Client: My target is a bacterial DUF2442 domain-containing protein: MNPRVKAVTPRDDYKLEITFTNGEVGLFDCSDLLSFGVFKEFQDIDYFKQARVENGTVVWPHEQDICPDTLYEDSQKIASPGHAERGSASDGQKARQRR

The starting binder is this nanobody: QLQLVETGGGLVKPGGSLRLSCVVSGFSVSIRAMAWVRQAPGKELEWVSSIKVYRGITYYEDSVKGRFTISTDNAKNTLYLQMSSLKPEDTAVYYCARHELGFSRQLELLDHWGQGTQVTVSS

In silico complex, binder last:
Amino acid sequence: MNPRVKAVTPRDDYKLEITFTNGEVGLFDCSDLLSFGVFKEFQDIDYFKQARVENGTVVWPHEQDICPDTLYEDSQKIASPGHAERGSASDGQKARQRR
Amino acid sequence: QLQLVETGGGLVKPGGSLRLSCVVSGFSVSIRAMAWVRQAPGKELEWVSSIKVYRGITYYEDSVKGRFTISTDNAKNTLYLQMSSLKPEDTAVYYCARHELGFSRQLELLDHWGQGTQVTVSS
């Protein structure tokens, strides 16, 4: 099962910087959504920036949301900024993979 | 390898009932939004119903409200459409599909589709 969303930072360029529960950080580009349905409201950047985490996914005040599996699978993973602070207890699984 | 396989279609008289099933492999329906879409003979694709499985919220096209029920069995990774009070206008090929994002009524945001199952409502 893919990790859930732990934190989100919406950016001025219509990207969401997302920290997942496994410590990975992803960048999800919403700019292609601005012409579609309920997501047209994102054209107001101040509204877009009201994104928040709710129950492991990203939601907006007027009930837009994005599926957490889509956020994980389709985000561009950036350098793992959490690997140092997570290399102790939570990396037991990664240590077994790494040999 | 994502696969969606619809079953349960058939011939039924007006006023009858059918339950369609969509067995999913390659991803978990429990963290997705899923849809049923239909295409009547000679018509364009028409959205029927969606479920945000990760939120437990359901949506229906107006003409099917009160007659159709969308649901999932997450343990079997299966999507259902229970159809009741069927009308000849419900005759169509029914597809299950996965929403690319969260809820959307727009067909272009459906990224994976089954092959469809025929439902024919006729006396």
């Amino acid at each position: 099962m893919n990790p859930r969303v732990k934190a989100v930072t919406p950016r001025d360029d219509y990207k969401l910087e997302i920290t997942f529960t496994n410590g990975e950080v992803g960048l999800f580009d919403c700019s292609d959504l601005l012409s579609f349905g309920v997501f047209k409201e994102f054209q107001d950047i101040d509204y877009f920036k009201q994104a928040r985490v709710e129950n492991g996914t990203v939601v907006w005040p007027h009930e837009q949301d994005i599926c957490p599996d889509t956020l994980y699978e389709d985000s561009q993973k950036i350098a793992s900024p959490g690997h140092a602070e997570r290399g102790s207890a939570s990396d037991g699984q990664k240590a077994r993979q790494r040999r | 390898q994502l696969q969606l396989v619809e079953t349960g279609g058939g011939l039924v008289k007006p006023g009858g009932s059918l339950r369609l099933s969509c067995v999913v492999s390659g991803f978990s329906v429990s963290i997705r939004a899923m849809a049923w879409v239909r295409q009547a003979p000679g018509k364009e694709l028409e959205w029927v119903s969606s479920i945000k499985v990760y939120r437990g919220i359901t949506y229906y096209e107006d003409s099917v409200k009160g007659r159709f029920t969308i649901s999932t069995d997450n343990a079997k990774n299966t999507l259902y459409l229970q159809m009741s009070s069927l009308k000849p206008e419900d005759t169509a090929v029914y597809y299950c599909a996965r929403h690319e994002l969260g809820f959307s009524r727009q067909l272009e945001l459906l990224d994976h589709w089954g092959q469809g199952t025929q439902v024919t409502v006729s006396s």

Where do they meet?

Consultant: The target offers a hydrophobic patch around Leu33, Phe36 and Phe39, and an acid-rich loop and helix from Glu63 to Glu73. The nanobody's CDR3 loop covers the patch, while CDR1 and CDR2 face the acidic stretch. Numbering is sequential along each chain, not by an antibody scheme. Every structure and change in binding here is a prediction, not a measurement. Each trial is compared with the reference, the best design so far.

Client: Suppose K52R/G102M is introduced. What happens to binding?

Consultant: It is predicted to weaken, so the start remains the reference. There, Lys52 in CDR2 forms a salt bridge with target Asp65, and Gly102 in CDR3 grazes target Asp65 to Cys67. The variant cannot be placed reliably. Methionine may crowd that loop, but either mutation could be responsible.

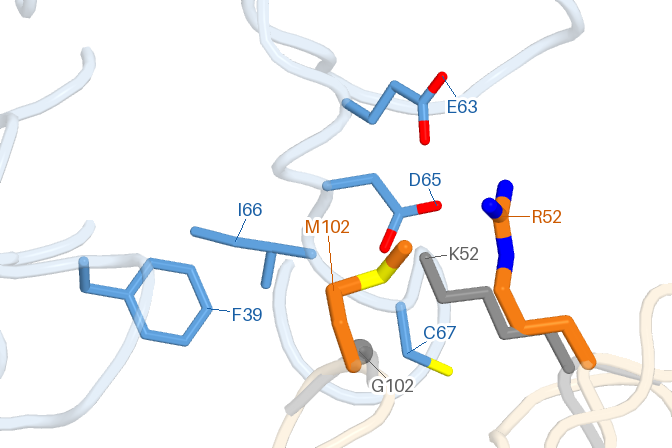
K52R/G102M overlaid on the reference pose, with old side chains gray, new ones orange, and target residues including Glu63, Asp65 and Cys67 blue. These views use one predicted model apiece and draw its polar contacts as dashes; a bond that most other predictions lack is treated as absent in the text.

Client: Is it true, as my colleague thinks, that R32W/E108H binds more poorly than the reference?

Consultant: Yes, the prediction agrees, and the pair is dropped. Arg32 in CDR1 forms salt bridges with target Asp69 and Glu73, while Glu108 in CDR3 rests against target Phe36. The new contacts are uncertain, though tryptophan cannot supply arginine's charge.

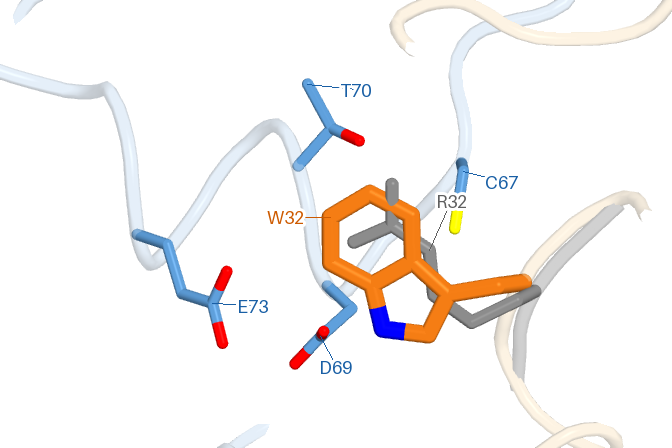
R32W overlaid on the reference pose, near target Asp69, Thr70 and Glu73.

Client: Does E100R reduce affinity?

Consultant: No, predicted affinity increases, making this the reference. Either residue at this CDR3 position hydrogen-bonds through its backbone to target Thr70. Elsewhere, binder Gly102 gains a backbone hydrogen bond with target Asp65, and binder Leu109 reaches target Phe39. A positive charge probably suits this acidic neighborhood better than a negative one.

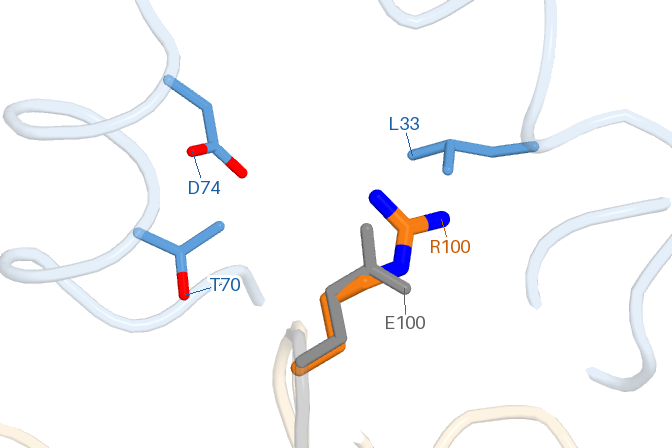
E100R beside target Leu33, Thr70 and Asp74.

Client: What is your best estimate: does Y54I/G102D strengthen, weaken or preserve binding?

Consultant: It weakens it greatly, by this estimate, so the reference stands. Tyr54 in CDR2 lies against target Thr57, Cys67 and Pro68 and hydrogen-bonds to Asp65, as does the backbone of binder Gly102. No dependable pose emerges for the variant. The new aspartate may repel target Asp65, but the ring is lost at the same time.

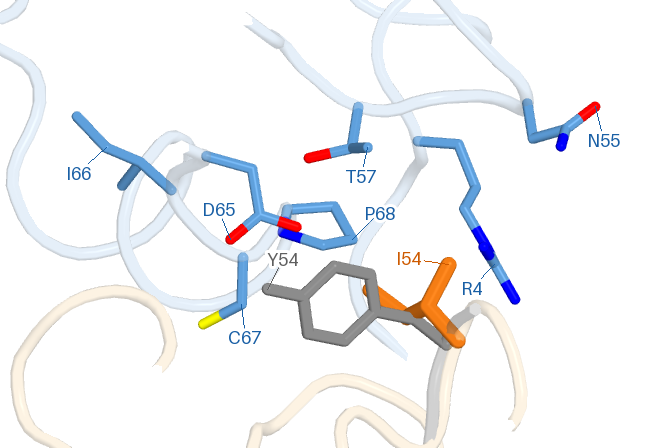
Y54I overlaid on the reference pose, near target Thr57, Asp65 and Pro68.

Client: Suppose K52N/Y54R/G102S goes in. What follows?

Consultant: Much weaker binding is expected, and none is kept. All three original residues engage target Asp65, through a salt bridge or hydrogen bonds. Their replacements have no trustworthy placement; disturbing that whole cluster is a plausible cause.

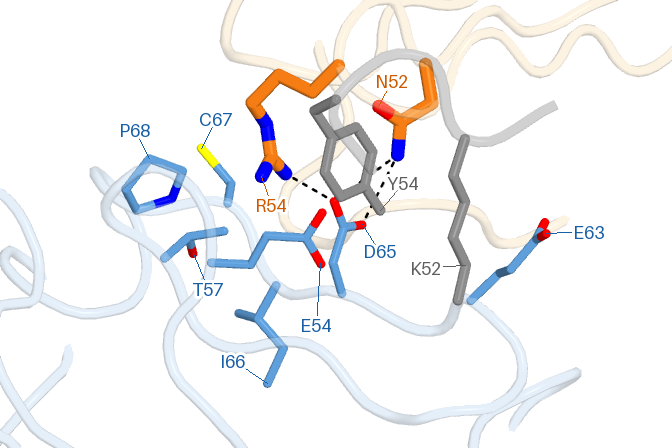
K52N/Y54R beside target Thr57, Glu63 and Asp65.

Client: My colleague thinks I31H binds more poorly. Do you agree?

Consultant: No, predicted binding is comparable, and Ile31 stays. This CDR1 residue touches target Met1, Asn2 and Asp69. Histidine keeps only Asp69 but hydrogen-bonds to it, while binder Gln106 loses its hydrogen bond to target Gly37. The changes may cancel.

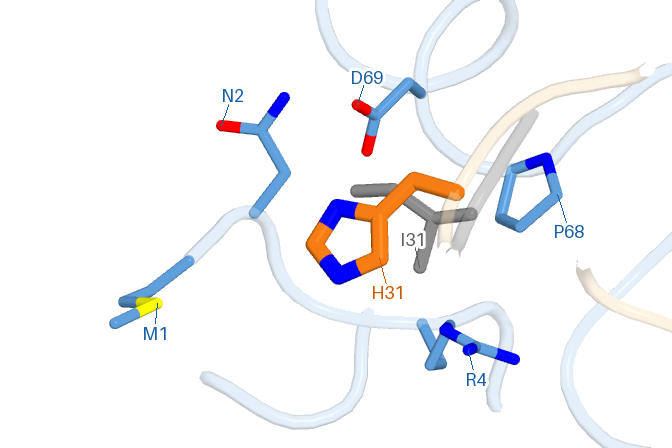
I31H beside target Met1, Asn2 and Asp69.

Client: Does R32S/Y54V/L109N lower affinity?

Consultant: Yes, computed affinity falls sharply, leaving the reference unchanged. The binder gives up the arginine paired with target Asp69 and Glu73, the ring against target Pro68, and a CDR3 leucine touching target Phe36 and Phe39. With the new arrangement unresolved, I cannot apportion the loss.

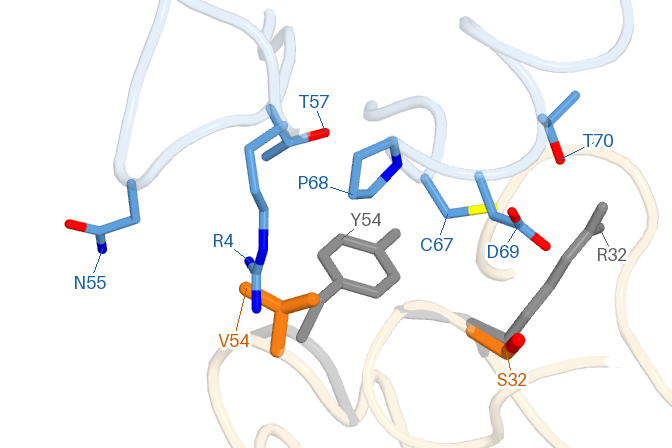
R32S/Y54V overlaid on the reference pose, near target Thr57, Pro68 and Asp69.

Client: Would you estimate that L101Y/Q106D strengthens, weakens or preserves binding?

Consultant: Strengthens, by this prediction, and both CDR3 mutations carry forward. Leu101 touches target Leu33 and Phe39; tyrosine also reaches Phe28, Ile66 and Thr70, and forms a backbone hydrogen bond with Cys67. Binder Asp106 loses glutamine's bond to target Gly37, and binder Gly102 its bond to target Asp65. Fuller coverage of the hydrophobic patch probably outweighs those losses, although the trial isolates neither mutation.

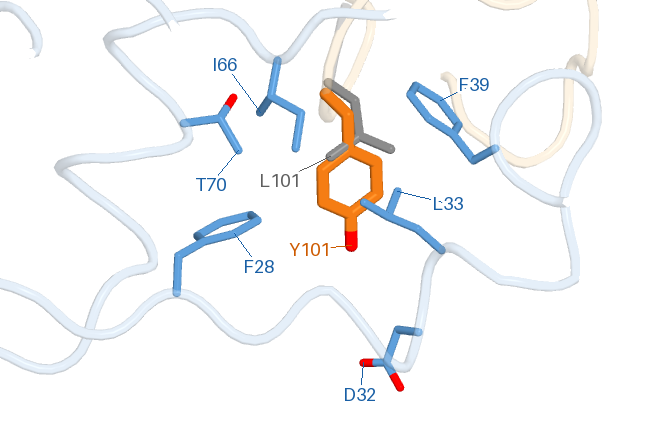
L101Y among target Phe28, Leu33, Phe39 and Ile66.

Client: Suppose the binder takes Y54F/G102Y. How does it fare?

Consultant: Predicted binding is far weaker, so both are set aside. Phenylalanine lacks the hydroxyl that can bond to target Asp65, and a bulky ring replaces a glycine that skims the same target loop. Either could hurt, and there is no reliable structure to decide between them.

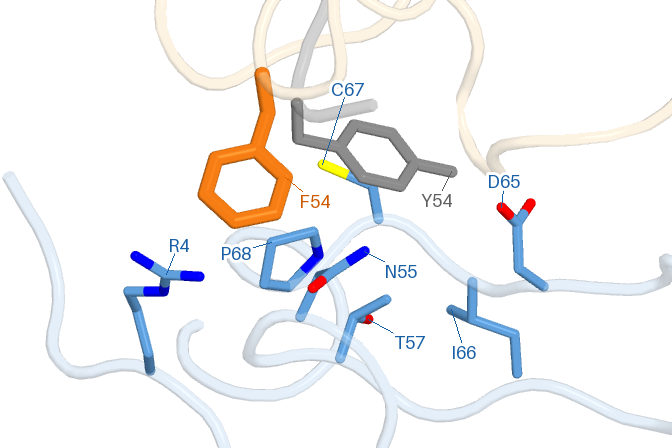
Y54F beside target Thr57, Asp65 and Pro68.

Client: Is my colleague correct that K52S binds more poorly than the reference?

Consultant: No, it is predicted to bind more strongly and becomes the reference. Serine makes no lasting contact, giving up lysine's salt bridge to target Asp65 and hydrogen bond to the Glu63 backbone. However, binder Arg55 now settles against that aspartate, and binder Gly102 regains its backbone bond to it. The smaller residue may let its neighbors fit better.

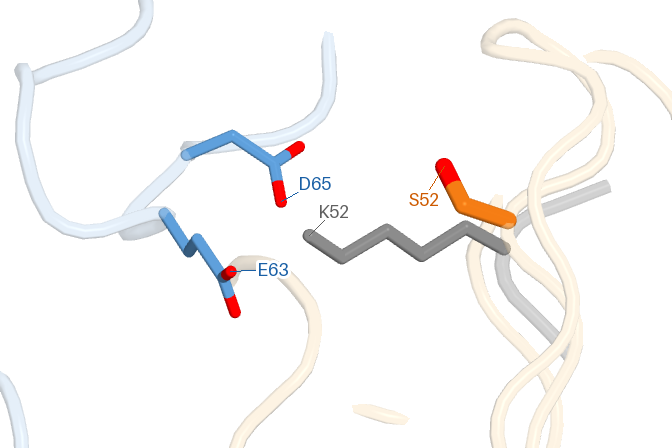
K52S beside target Glu63 and Asp65.

Client: Does S30Y reduce affinity?

Consultant: Yes, modelled affinity decreases, so Ser30 stays. This CDR1 serine only brushes target Met1 and Arg4, and tyrosine only brushes Arg4. These contacts do not explain the loss.

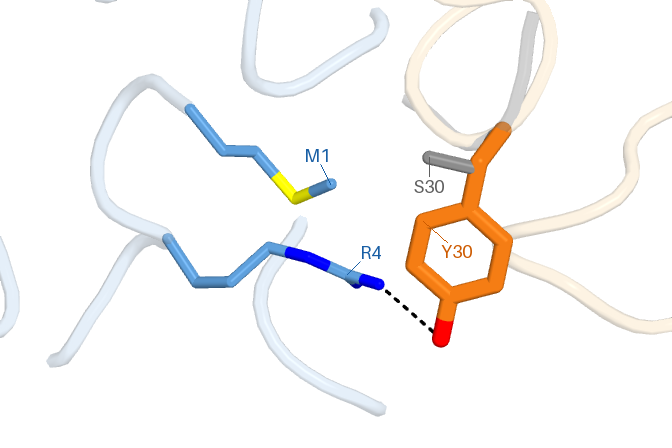
S30Y beside target Met1 and Arg4.

Client: What is your estimate for Y101W: stronger, weaker or preserved binding?

Consultant: Preserved, by this estimate, and the reference keeps Tyr101. Tryptophan retains target Leu33, Phe39, Ile66 and the backbone bond with Cys67, trading Phe28 and Thr70 for Asp32 and Phe36. Either large aromatic seems to suit the patch.

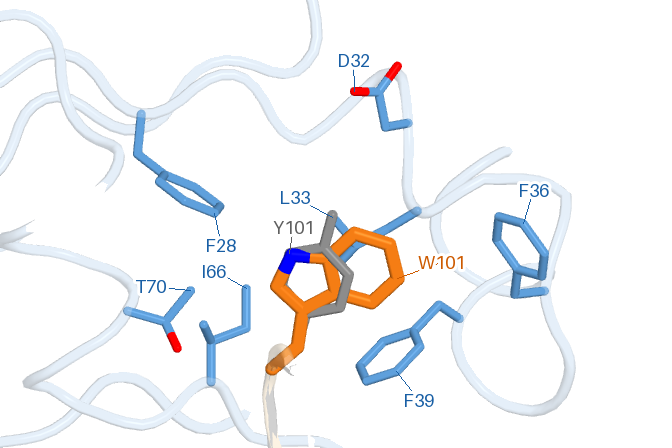
Y101W among target Phe28, Leu33, Phe36 and Phe39.

Client: Suppose Y54W is introduced. What happens?

Consultant: Binding is expected to weaken greatly, so it is not adopted. Tryptophan still touches target Thr57 and Cys67, but loses tyrosine's contact with Pro68 and its hydrogen bonds to Asp65 and the Cys67 backbone. Aromatic character alone is apparently insufficient here.

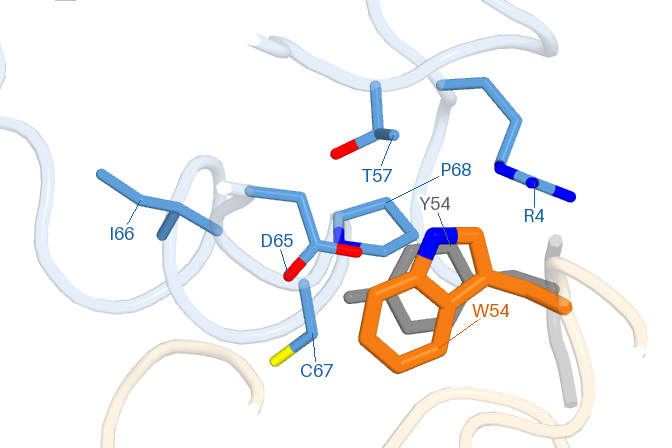
Y54W beside target Thr57, Asp65, Cys67 and Pro68.

Client: My colleague expects Y101R to bind more poorly. What is your opinion?

Consultant: Yes, far more poorly in the prediction, and the reference holds. Tyrosine nestles among target Phe28, Leu33, Phe39 and Ile66. Where arginine would sit is unclear, but burying a charge among those hydrophobic residues is probably costly.

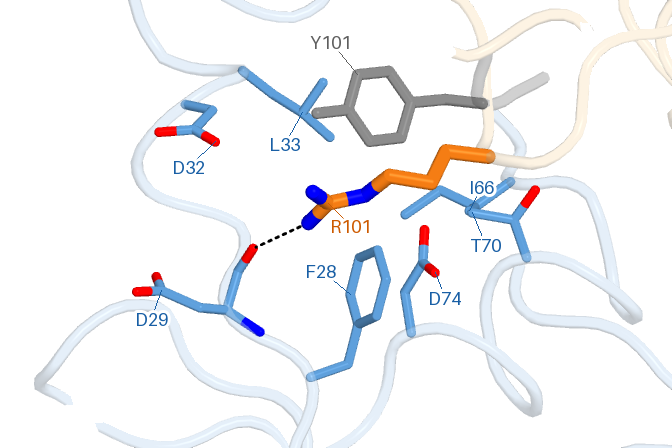
Y101R near target Phe28, Asp32, Leu33 and Ile66.

Client: Does I31G/R32H/Y54I lower affinity?

Consultant: No, predicted affinity rises, and all three enter the reference. Gly31 replaces isoleucine's contacts at target Met1 and Asp69 with a backbone hydrogen bond to Asp69. His32 loses arginine's salt bridges but still bonds to target Thr70. Ile54 forfeits tyrosine's hydrogen bonds and exchanges target Cys67 and Pro68 for Glu54 and Asn55. Binder Val53 picks up target Pro68, while binder Arg55 and Tyr101 lose target Asp65 and Ile66, respectively. A closer CDR1 backbone may compensate, though this trial cannot separate the mutations.

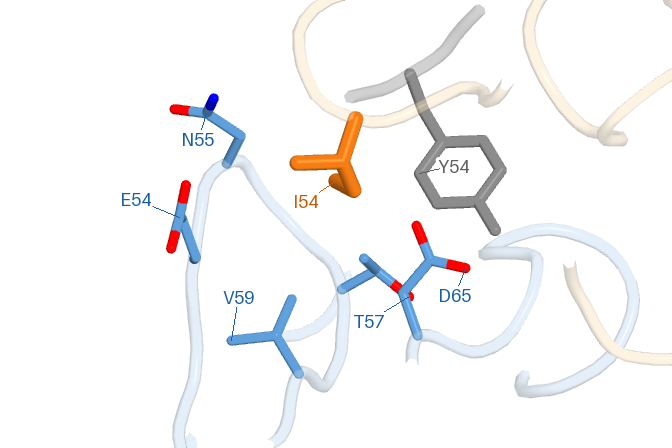
Y54I with the old binder overlaid on the new pose, near target Glu54, Asn55, Thr57 and Asp65.

Client: Could you estimate whether I54Y strengthens, weakens or preserves binding?

Consultant: It strengthens it, by this prediction, and is kept. Tyrosine leaves target Glu54 and Asn55, recovering Cys67, Pro68 and the hydrogen bond to Asp65. Binder Arg55 regains its salt bridge to that aspartate, although some contacts go, including binder Arg100's bridge to target Asp74. This suggests the previous gain comes from I31G/R32H, despite the isoleucine.

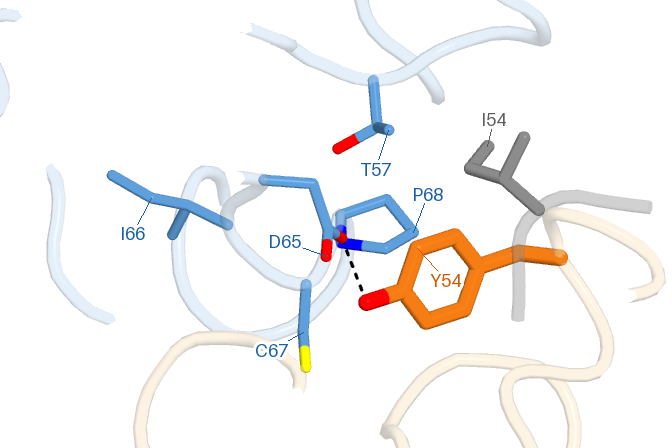
I54Y with the old binder overlaid on the new pose, near target Thr57, Asp65, Cys67 and Pro68.

Client: Which design ranks best overall?

Consultant: That last variant, carrying I31G/R32H/K52S/E100R/L101Y/Q106D. It has a confidently modelled interface and is predicted to bind far better than the start: QLQLVETGGGLVKPGGSLRLSCVVSGFSVSGHAMAWVRQAPGKELEWVSSISVYRGITYYEDSVKGRFTISTDNAKNTLYLQMSSLKPEDTAVYYCARHRYGFSRDLELLDHWGQGTQVTVSS

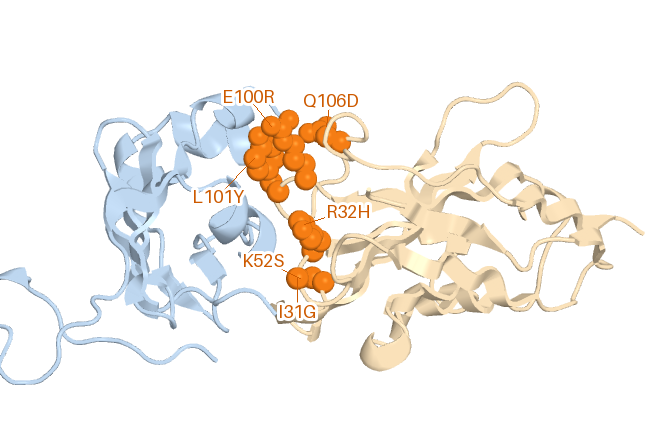
The final complex, with the target pale blue, the binder pale orange and side chains that differ from the start as orange spheres.

Client: So what does this target want from a binder?

Consultant: The predictions favor two aromatic anchors. Binder position 101 suits tyrosine or tryptophan against target Leu33, Phe39 and Ile66, with binder Glu108 and Leu109 covering target Phe36 nearby. Binder position 54 prefers tyrosine, which both fits against target Cys67 and Pro68 and hydrogen-bonds to Asp65.

Along the acidic stretch, the favored binder has arginines at 55 and 100, a small serine at 52, and Gly31 with His32, hydrogen-bonding to target Asp69 and Thr70. Positive charge thus seems to help only in particular places, and some salt bridges are dispensable.

The predictions argue against arginine at binder position 101, tryptophan or isoleucine at 54, and tyrosine at 30. They also favor keeping Gly102: every variant replacing it fares worse, though always alongside other mutations.